Q: What is the target?

A: It is a HutD-family protein from Microbacterium, possibly just one domain of it. The site is a patch of strands and loops where several arginines accompany small, polar and hydrophobic residues.

Q: Here is the target sequence: MARRARRGAGAVILRRQRDRTPVAWRNGAGVTEEVAAARTGRIGDGEGDRIAWRVSIATVDKAAPFSRFDGIDRLLMPLTPAGIHLRLSGAARDVSQFDVVAFPGEADVASIEDAPGARDLNLMVDRAFGGGQLVRSYVTGARTLRRRAGQEVVVVVALCPTLRYRGEQLEEGDAIVVDDDRTVILSGYGSVAEATVVRATG

And here is the starting minibinder: MSVVIRDPGSGELEELSESELREYVAALIDFLGSKEAVREFVERALADPDDPESAALVEEVFAE

Predicted complex (target, then binder):
């Protein structure tokens, strides 16, 4: 069972895109930025550093295979207007902006992009740890964010530059992470990507 | 004391404590700029506008 670390008052809720460190893929076809993640205590080949869940944003600049992630369920939402173009288990799959495709981490998946700069938001969840949901949702004046019963975390990524948190404007790609019992209030008018992780009962 | 609002973006009912309501109002003032517009927004969002506890808390928050 993953240890829930209480981050306490003053834990970083706002995670700006400009503060993230992109990690280039070995094949040179893109980069990934981690928005938020948690690890389980279960051990694969050594240490207990298997992810329990992870929210990330990838930039795909050319066609490349995705890494395999045994035991992980994935949800992918394109952030750029052209969407993302995939080969998923041998078949072409076009995913429009803000639509979501789900697939197991064991699936044979590749980008078939031929232009740089396709961005997508990824939610990965260890299926023994729990399940994920990823949706487009909205702020219309104000929006209250908090974890519900059974939720491990709520991660909200701004899809627009029109939202605010505690007097600070969010830029597109900035994230709010709610992993404790605090309530977060956003204001403005616009869309967000809302990722939630629910723990398996058990 | 608390109020229940219907979040206009999610459609979900949200119970707000006094401190949460003050933060909600502050966020809306920051965005809308008019205390009167914010009061109308909050009153429209109330799940039960006839609840005397809700009305009293709204009055208290906007009296400041």
């Amino acid at each position: 069972m993953a240890r829930r670390a209480r981050r306490g008052a003053g834990a970083v809720i706002l995670r700006r895109q400009r503060d993230r460190t992109p990690v280039a893929w070995r094949n040179g076809a893109g980069v990934t930025e981690e928005v938020a993640a948690a690890r389980t205590g279960r051990i694969g080949d050594g240490e207990g550093d298997r992810i329990a869940w992870r929210v990330s944003i990838a930039t795909v600049d050319k066609a490349a295979p995705f890494s395999r992630f045994d035991g992980i369920d994935r949800l992918l939402m394109p952030l750029t207007p052209a969407g993302i173009h995939l080969r998923l288990s041998g078949a072409a799959r076009d995913v429009s902006q803000f639509d979501v495709v789900a697939f197991p981490g064991e699936a044979d998946v590749a980008s078939i992009e031929d232009a740089p700069g396709a961005r997508d938001l990824n939610l990965m969840v260890d299926r023994a740890f729990g399940g994920g949901q990823l949706v487009r949702s909205y702020v219309t004046g104000a929006r209250t964010l908090r974890r519900r019963a059974g939720q491990e975390v709520v991660v909200v990524v701004a899809l627009c530059p029109t939202l605010r948190y505690r007097g600070e404007q969010l830029e597109e790609g900035d994230a709010i992470v709610v992993d404790d019992d605090r309530t977060v209030i956003l204001s403005g008018y616009g869309s967000v990507a809302e990722a939630t992780v629910v723990r398996a009962t058990g | 004391m608390s109020v229940v609002i219907r979040d206009p973006g999610s459609g979900e009912l949200e119970e707000l404590s006094e401190s949460e309501l003050r933060e909600y109002v502050a966020a809306l003032i920051d965005f809308l700029g008019s205390k009167e517009a914010v009061r109308e927004f909050v009153e429209r969002a109330l799940a039960d506008p006839d609840d005397p506890e809700s009305a009293a808390l709204v009055e208290e928050v906007f009296a400041e």

How do they meet?

A: All structures and binding effects here are computed, not measured. The binder has 64 residues, so higher numbers always belong to the target. Its first helix lays Tyr24, Leu28 and Phe31 across the surface around Gly141, Ala142, Ile185 and Tyr189. Its Glu14, Glu20, Glu23 and Asp30 form salt bridges with target arginines. Each variant is built on and compared with the reference, the best design so far.

Q: What comes of asparagine in place of Ala45 and methionine in place of Leu46?

A: This variant is expected to be a stronger binder and becomes the reference. Neither position holds a contact with the target before or after, so the effect may be indirect. Elsewhere, Asp7 trades its packing and hydrogen bond for a salt bridge to Arg143, Pro8 settles against Thr140, Ala27 meets Ile185, and Gly9 loses its backbone hydrogen bond to Thr140.

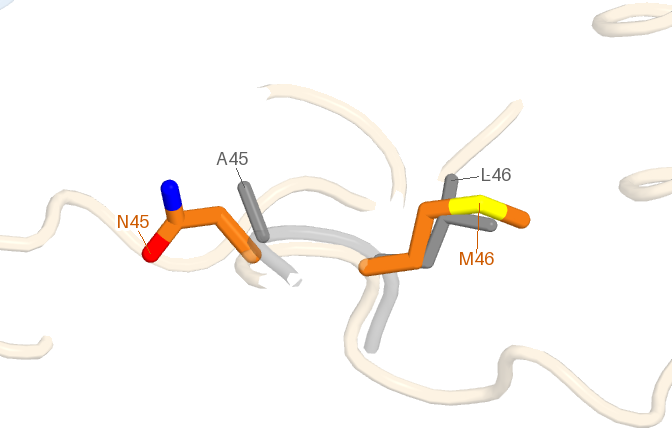
Asparagine in place of Ala45 and methionine in place of Leu46, with old side chains gray, new ones orange, and no target residue (blue in other close-ups) near enough to draw. These views use one predicted model apiece and draw its polar contacts as dashes; some don't hold up in repeat predictions, and the text doesn't count them.

Q: And arginine in place of Glu15, with glycine in place of Asp50?

A: A weaker binder is expected. Position 15 keeps its backbone hydrogen bond to the target's Arg146, and position 50 has no lasting contact either way. Phe31 loses contact with Ser187. The added positive charge may suit this arginine-rich site poorly, though the two mutations cannot be separated.

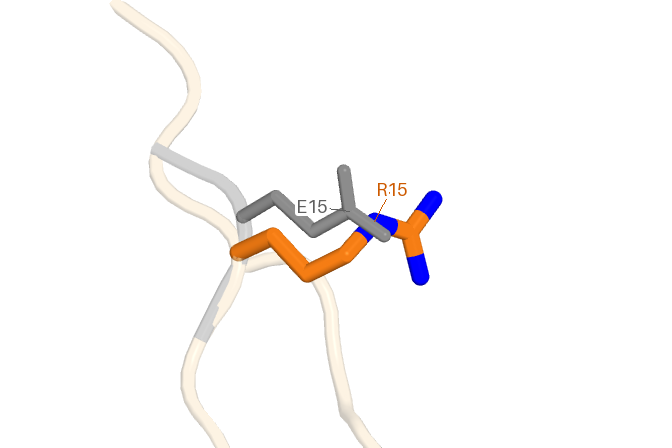
Arginine in place of Glu15, with no target residue near enough to draw.

Q: What about glutamine in place of Glu12?

A: It is expected to be a weaker binder. Glutamate forms a salt bridge with the target's Arg143, whereas glutamine only rests against Arg148. The side chains are similar in size, which points to the lost charge as the cause.

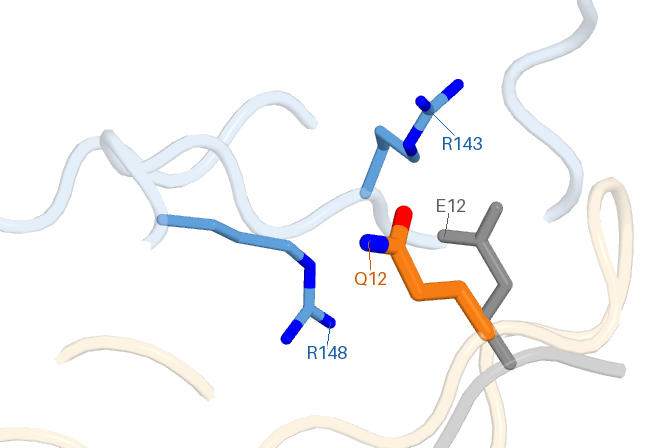
Glutamine in place of Glu12, with target Arg143 and Arg148.

Q: How does leucine in place of Phe31 fare?

A: The prediction is a stronger binder, and the mutation is carried forward. Leucine keeps the ring's contacts with Ser187, Gly188 and Tyr189 and adds Gly141, while neighboring Asp30 gains packing against Arg164. A smaller, branched hydrophobic side chain seems to fit this glycine-lined surface better.

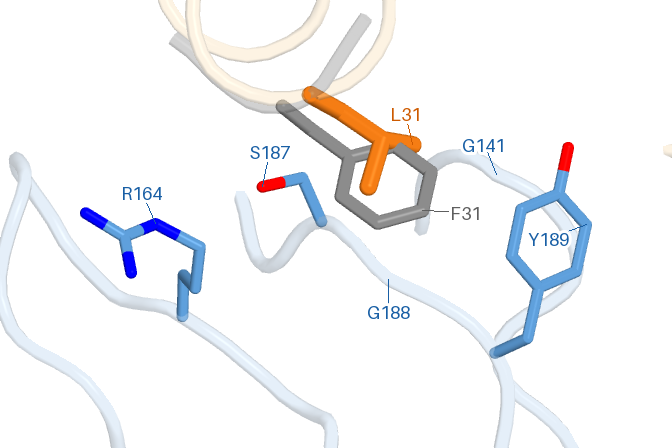
Leucine in place of Phe31, with target Gly141, Arg164, Ser187, Gly188 and Tyr189.

Q: What about glutamine in place of Asp7, tryptophan in place of Glu23 and methionine in place of Phe41?

A: Together they are expected to give a much weaker binder. In the reference, Asp7 pairs with Arg143, Glu23 lies against Ile185, and Phe41 covers Gly141. The variant cannot be placed reliably on the target, so its contacts are unknown. Losing two negative charges or adding tryptophan's bulk could each contribute.

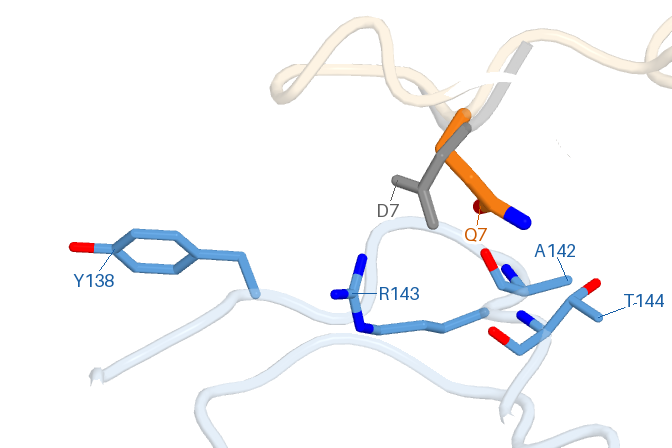
Glutamine in place of Asp7, overlaid on the reference pose near target Arg143 and Thr144.

Q: And asparagine in place of Gly9, with arginine in place of both Glu12 and Glu15?

A: This is expected to be a weaker binder. Where glycine only grazes Thr140, Asn9 hydrogen bonds to it and touches Tyr138, and position 15 keeps its backbone bond. But Arg12 replaces a salt bridge with positive charge near Arg143 and Arg148, and Asp30 loses its packing against Arg164. Repulsion plausibly outweighs the new contacts.

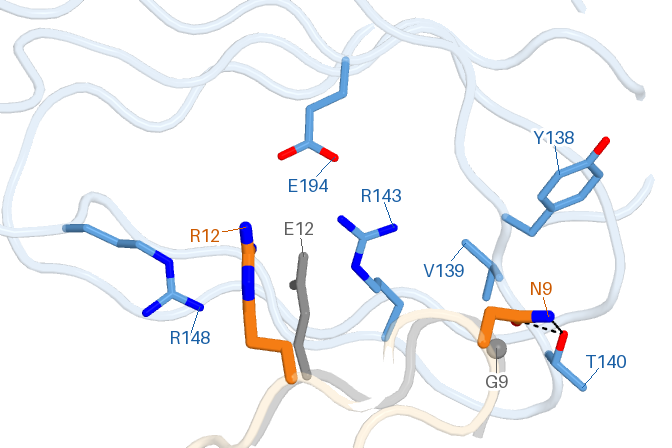
Arginine in place of Glu12 and asparagine in place of Gly9, with target Tyr138, Thr140, Arg143 and Arg148.

Q: What does aspartate in place of Glu12 do?

A: Predicted binding is about the same, and the reference stays. The shorter side chain loses the Arg143 salt bridge, and Glu23 slips off Ile185. Since glutamine here is unfavorable, negative charge near the arginines may matter more than one particular bridge.

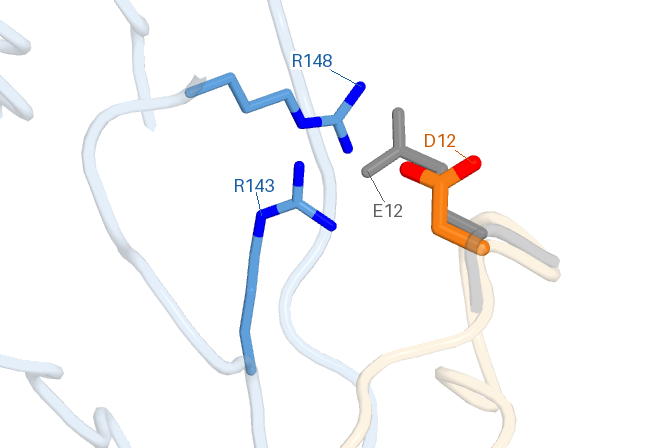
Aspartate in place of Glu12, with target Arg143 and Arg148.

Q: And aspartate in place of both Pro8 and Glu15?

A: A far weaker binder is expected. In the reference, Pro8 rests on Thr140 and the backbone of Glu15 bonds to Arg146, but the variant has no dependable bound arrangement. Proline stiffens loops and aspartate tends to suit strands poorly, so either mutation might disturb the backbone.

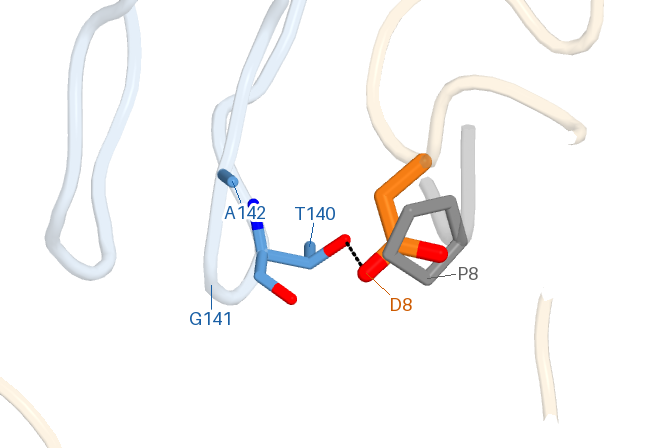
Aspartate in place of Pro8, with target Thr140, Gly141 and Ala142.

Q: How about asparagine in place of Asp30?

A: That variant is expected to be a weaker binder. Aspartate lies against the target's Arg164 and forms a salt bridge with it, while neutral asparagine holds no lasting contact. Leu31 also loses touch with Ser187, suggesting that the bridge helps seat this end of the helix.

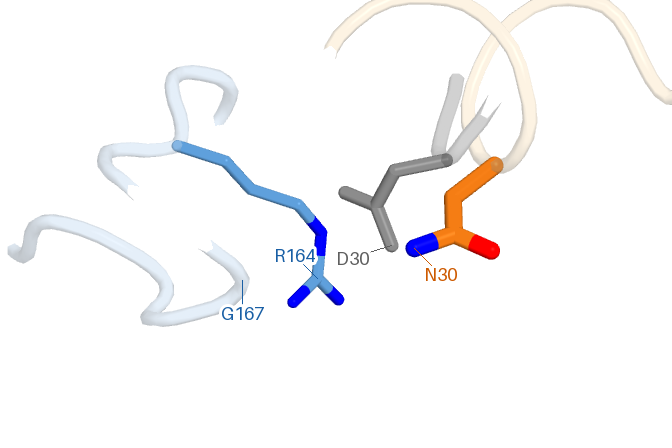
Asparagine in place of Asp30, with target Arg164 and Gly167.

Q: What follows from serine in place of Leu16, leucine in place of Tyr24 and histidine in place of Asp30?

A: The expected result is a much weaker binder. Beforehand, Leu16 brushes Thr144 and Arg146, Tyr24 covers Ala142 and Ile185, and Asp30 pairs with Arg164. The new contacts are too uncertain to read, but shedding both hydrophobic surface and a negative charge is a plausible cause.

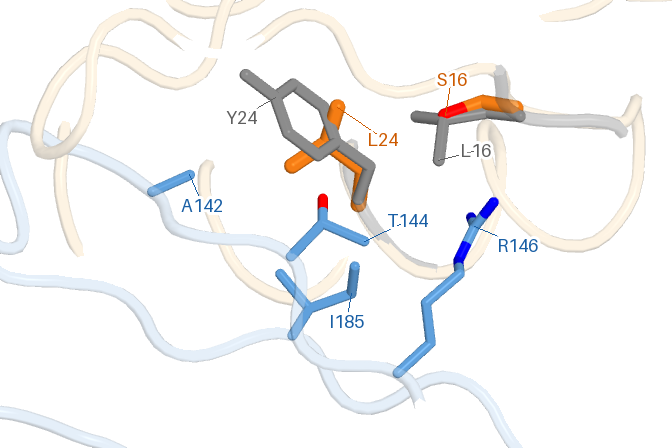
Leucine in place of Tyr24 and serine in place of Leu16, overlaid on the reference pose near target Ala142, Thr144, Arg146 and Ile185.

Q: And tyrosine in place of Asp7?

A: It is expected to be a far weaker binder. A bulky neutral ring replaces the salt-bridge partner of Arg143, and no trustworthy complex emerges. This single mutation suggests that position 7 needs a small or acidic side chain, which also fits the variant carrying glutamine there.

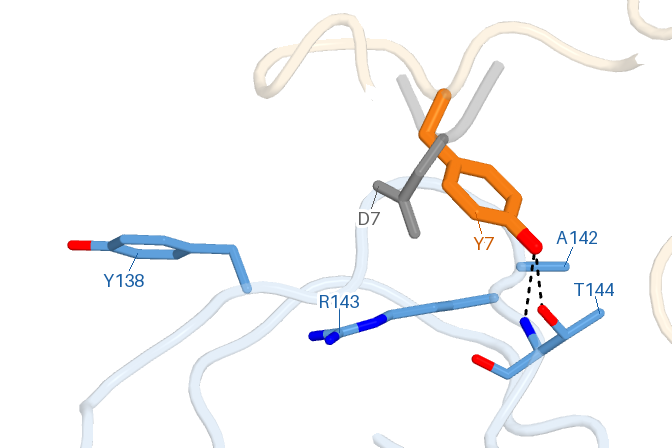
Tyrosine in place of Asp7, with target Tyr138, Ala142, Arg143 and Thr144.

Q: What about aspartate in place of Glu23, glutamine in place of Tyr24 and glutamate in place of Ala27?

A: A much weaker binder is predicted. All three original residues lie against the target's Ile185, and Tyr24 also meets Ala142. The variant's placement is uncertain, but more polar side chains probably make a poor cover for this hydrophobic patch.

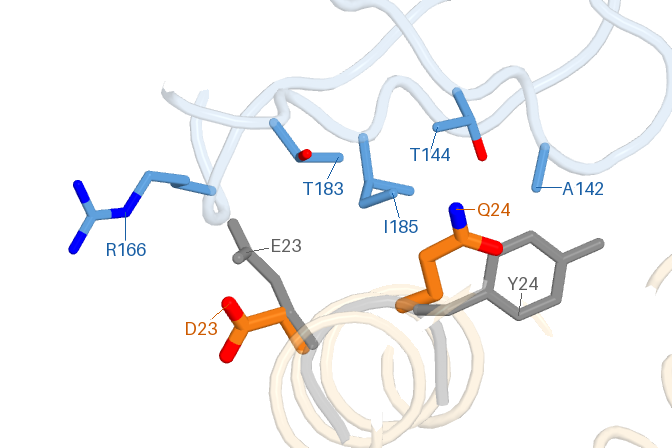
Glutamine in place of Tyr24 and aspartate in place of Glu23, overlaid on the reference pose near target Ala142, Arg166 and Ile185.

Q: And lysine in place of both Glu14 and Leu31?

A: This pair is expected to make a far weaker binder. Glu14 rests on Thr144 and bridges Arg146 and Arg148, while Leu31 fits against Gly141 and Ser187 through Tyr189. No reliable arrangement is found for the variant. Lysine could repel the arginines at one position and bury a charge at the other.

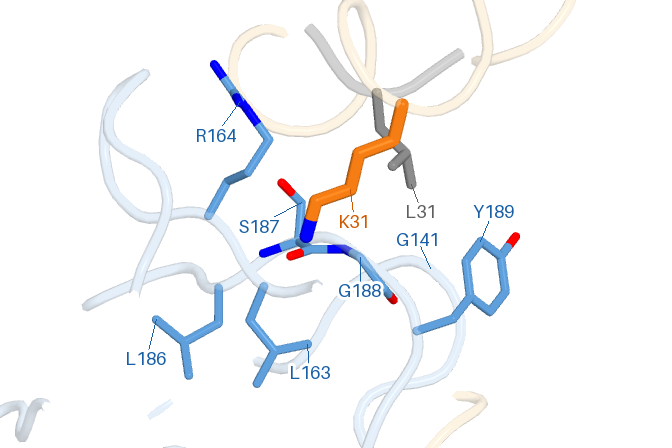
Lysine in place of Leu31, overlaid on the reference pose near target Gly141, Ser187, Gly188 and Tyr189.

Q: What does aspartate in place of Glu23 do alone?

A: It is expected to bind about as well as the reference, which keeps glutamate. Packing against Ile185 fades to a light touch, so that contact seems dispensable. The large predicted loss in the earlier variant with Asp23 therefore probably involves Gln24, Glu27 or both.

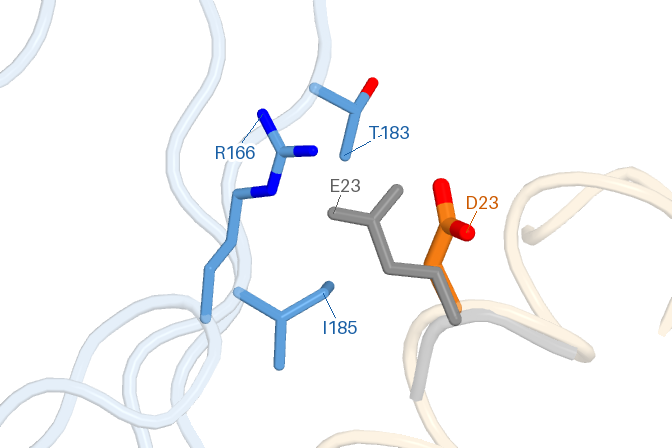
Aspartate in place of Glu23, with target Arg166, Thr183 and Ile185.

Q: How about aspartate in place of Glu20, with asparagine in place of Asp30?

A: Expected binding is essentially unchanged, and neither mutation is kept. Asp20 preserves the salt bridge to Arg146 and the hydrogen bond and packing with Thr183. Asn30 again loses Arg164, and Leu31 loses Ser187. Asp20 may offset the cost of Asn30, but the contacts do not show how.

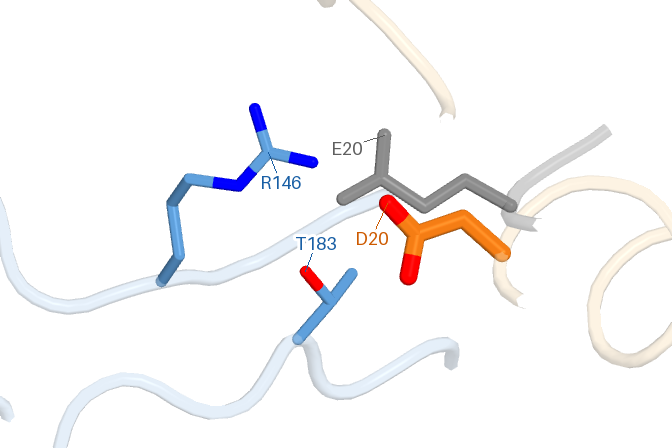
Aspartate in place of Glu20, with target Arg146 and Thr183.

Q: And alanine in place of Gly9, leucine in place of Ile29 and serine in place of Val38?

A: This variant is expected to be a stronger binder and becomes the reference. Glycine only skims Thr140, whereas alanine packs against Tyr138. Positions 29 and 38 have no persistent target contact before or after, and Glu23 and Asp30 lose their packing against Ile185 and Arg164, respectively. Ala9 offers a visible explanation, but no variant isolates it.

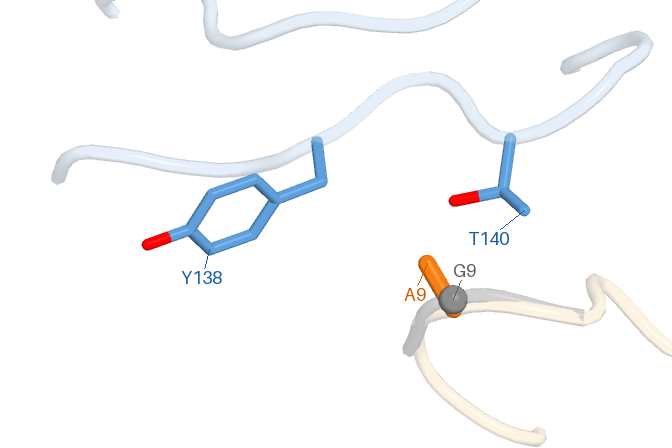
Alanine in place of Gly9, with target Tyr138 and Thr140.

Q: What about lysine in place of Leu16 and arginine in place of Glu20?

A: The prediction is a much weaker binder. Leu16 lightly touches Thr144 and Arg146, and Glu20 engages Arg146 and Thr183. The variant's contacts cannot be resolved, but two new positive charges near Arg146 would probably turn attraction into repulsion.

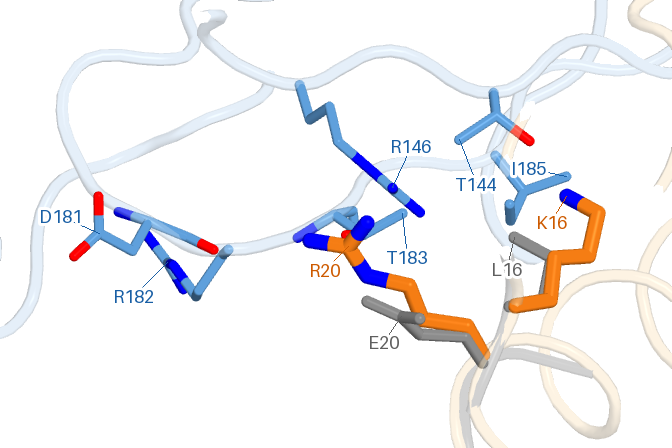
Arginine in place of Glu20 and lysine in place of Leu16, overlaid on the reference pose near target Thr144, Arg146 and Thr183.

Q: Which design is best overall?

A: The one carrying Ala9, Leu29, Leu31, Ser38, Asn45 and Met46. It is expected to be a far stronger binder than the starting design, and its interface is predicted with confidence.

Its sequence is: MSVVIRDPASGELEELSESELREYVAALLDLLGSKEASREFVERNMADPDDPESAALVEEVFAE

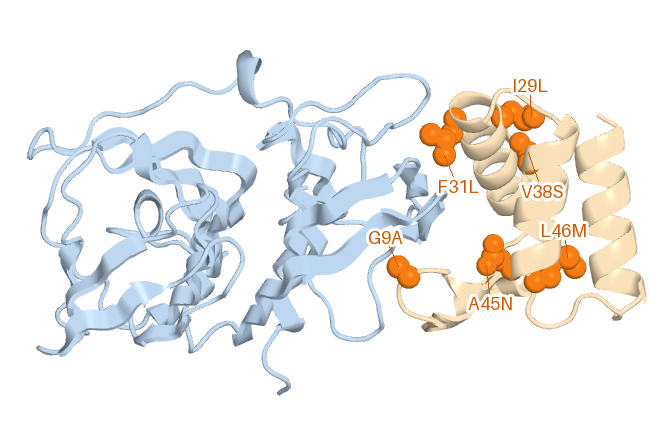
The whole final complex, with the target pale blue, the binder pale orange and side chains that differ from the start as orange spheres.

Q: What does this target want from a binder?

A: The predictions favor a hydrophobic center bordered by acidic side chains. On the binder, Tyr24, Ala27 and Leu28 cover the Ala142 and Ile185 patch, Phe41 meets Gly141, and leucine is preferred to phenylalanine at position 31. Pro8 and Ala9 add compact contacts with Thr140 and Tyr138.

Around them, Glu12, Glu14, Glu20, Glu23 and Asp30 pair with target arginines, and aspartate is tolerated at positions 12 and 23. Asp7 also appears worth keeping, although it has no steady contact in the final complex. The predictions disfavor neutralizing position 12 or, by itself, position 30, and placing a bulky ring at 7. On evidence from combined mutations only, they also disfavor positive charges facing the arginines and polar replacements in the hydrophobic center.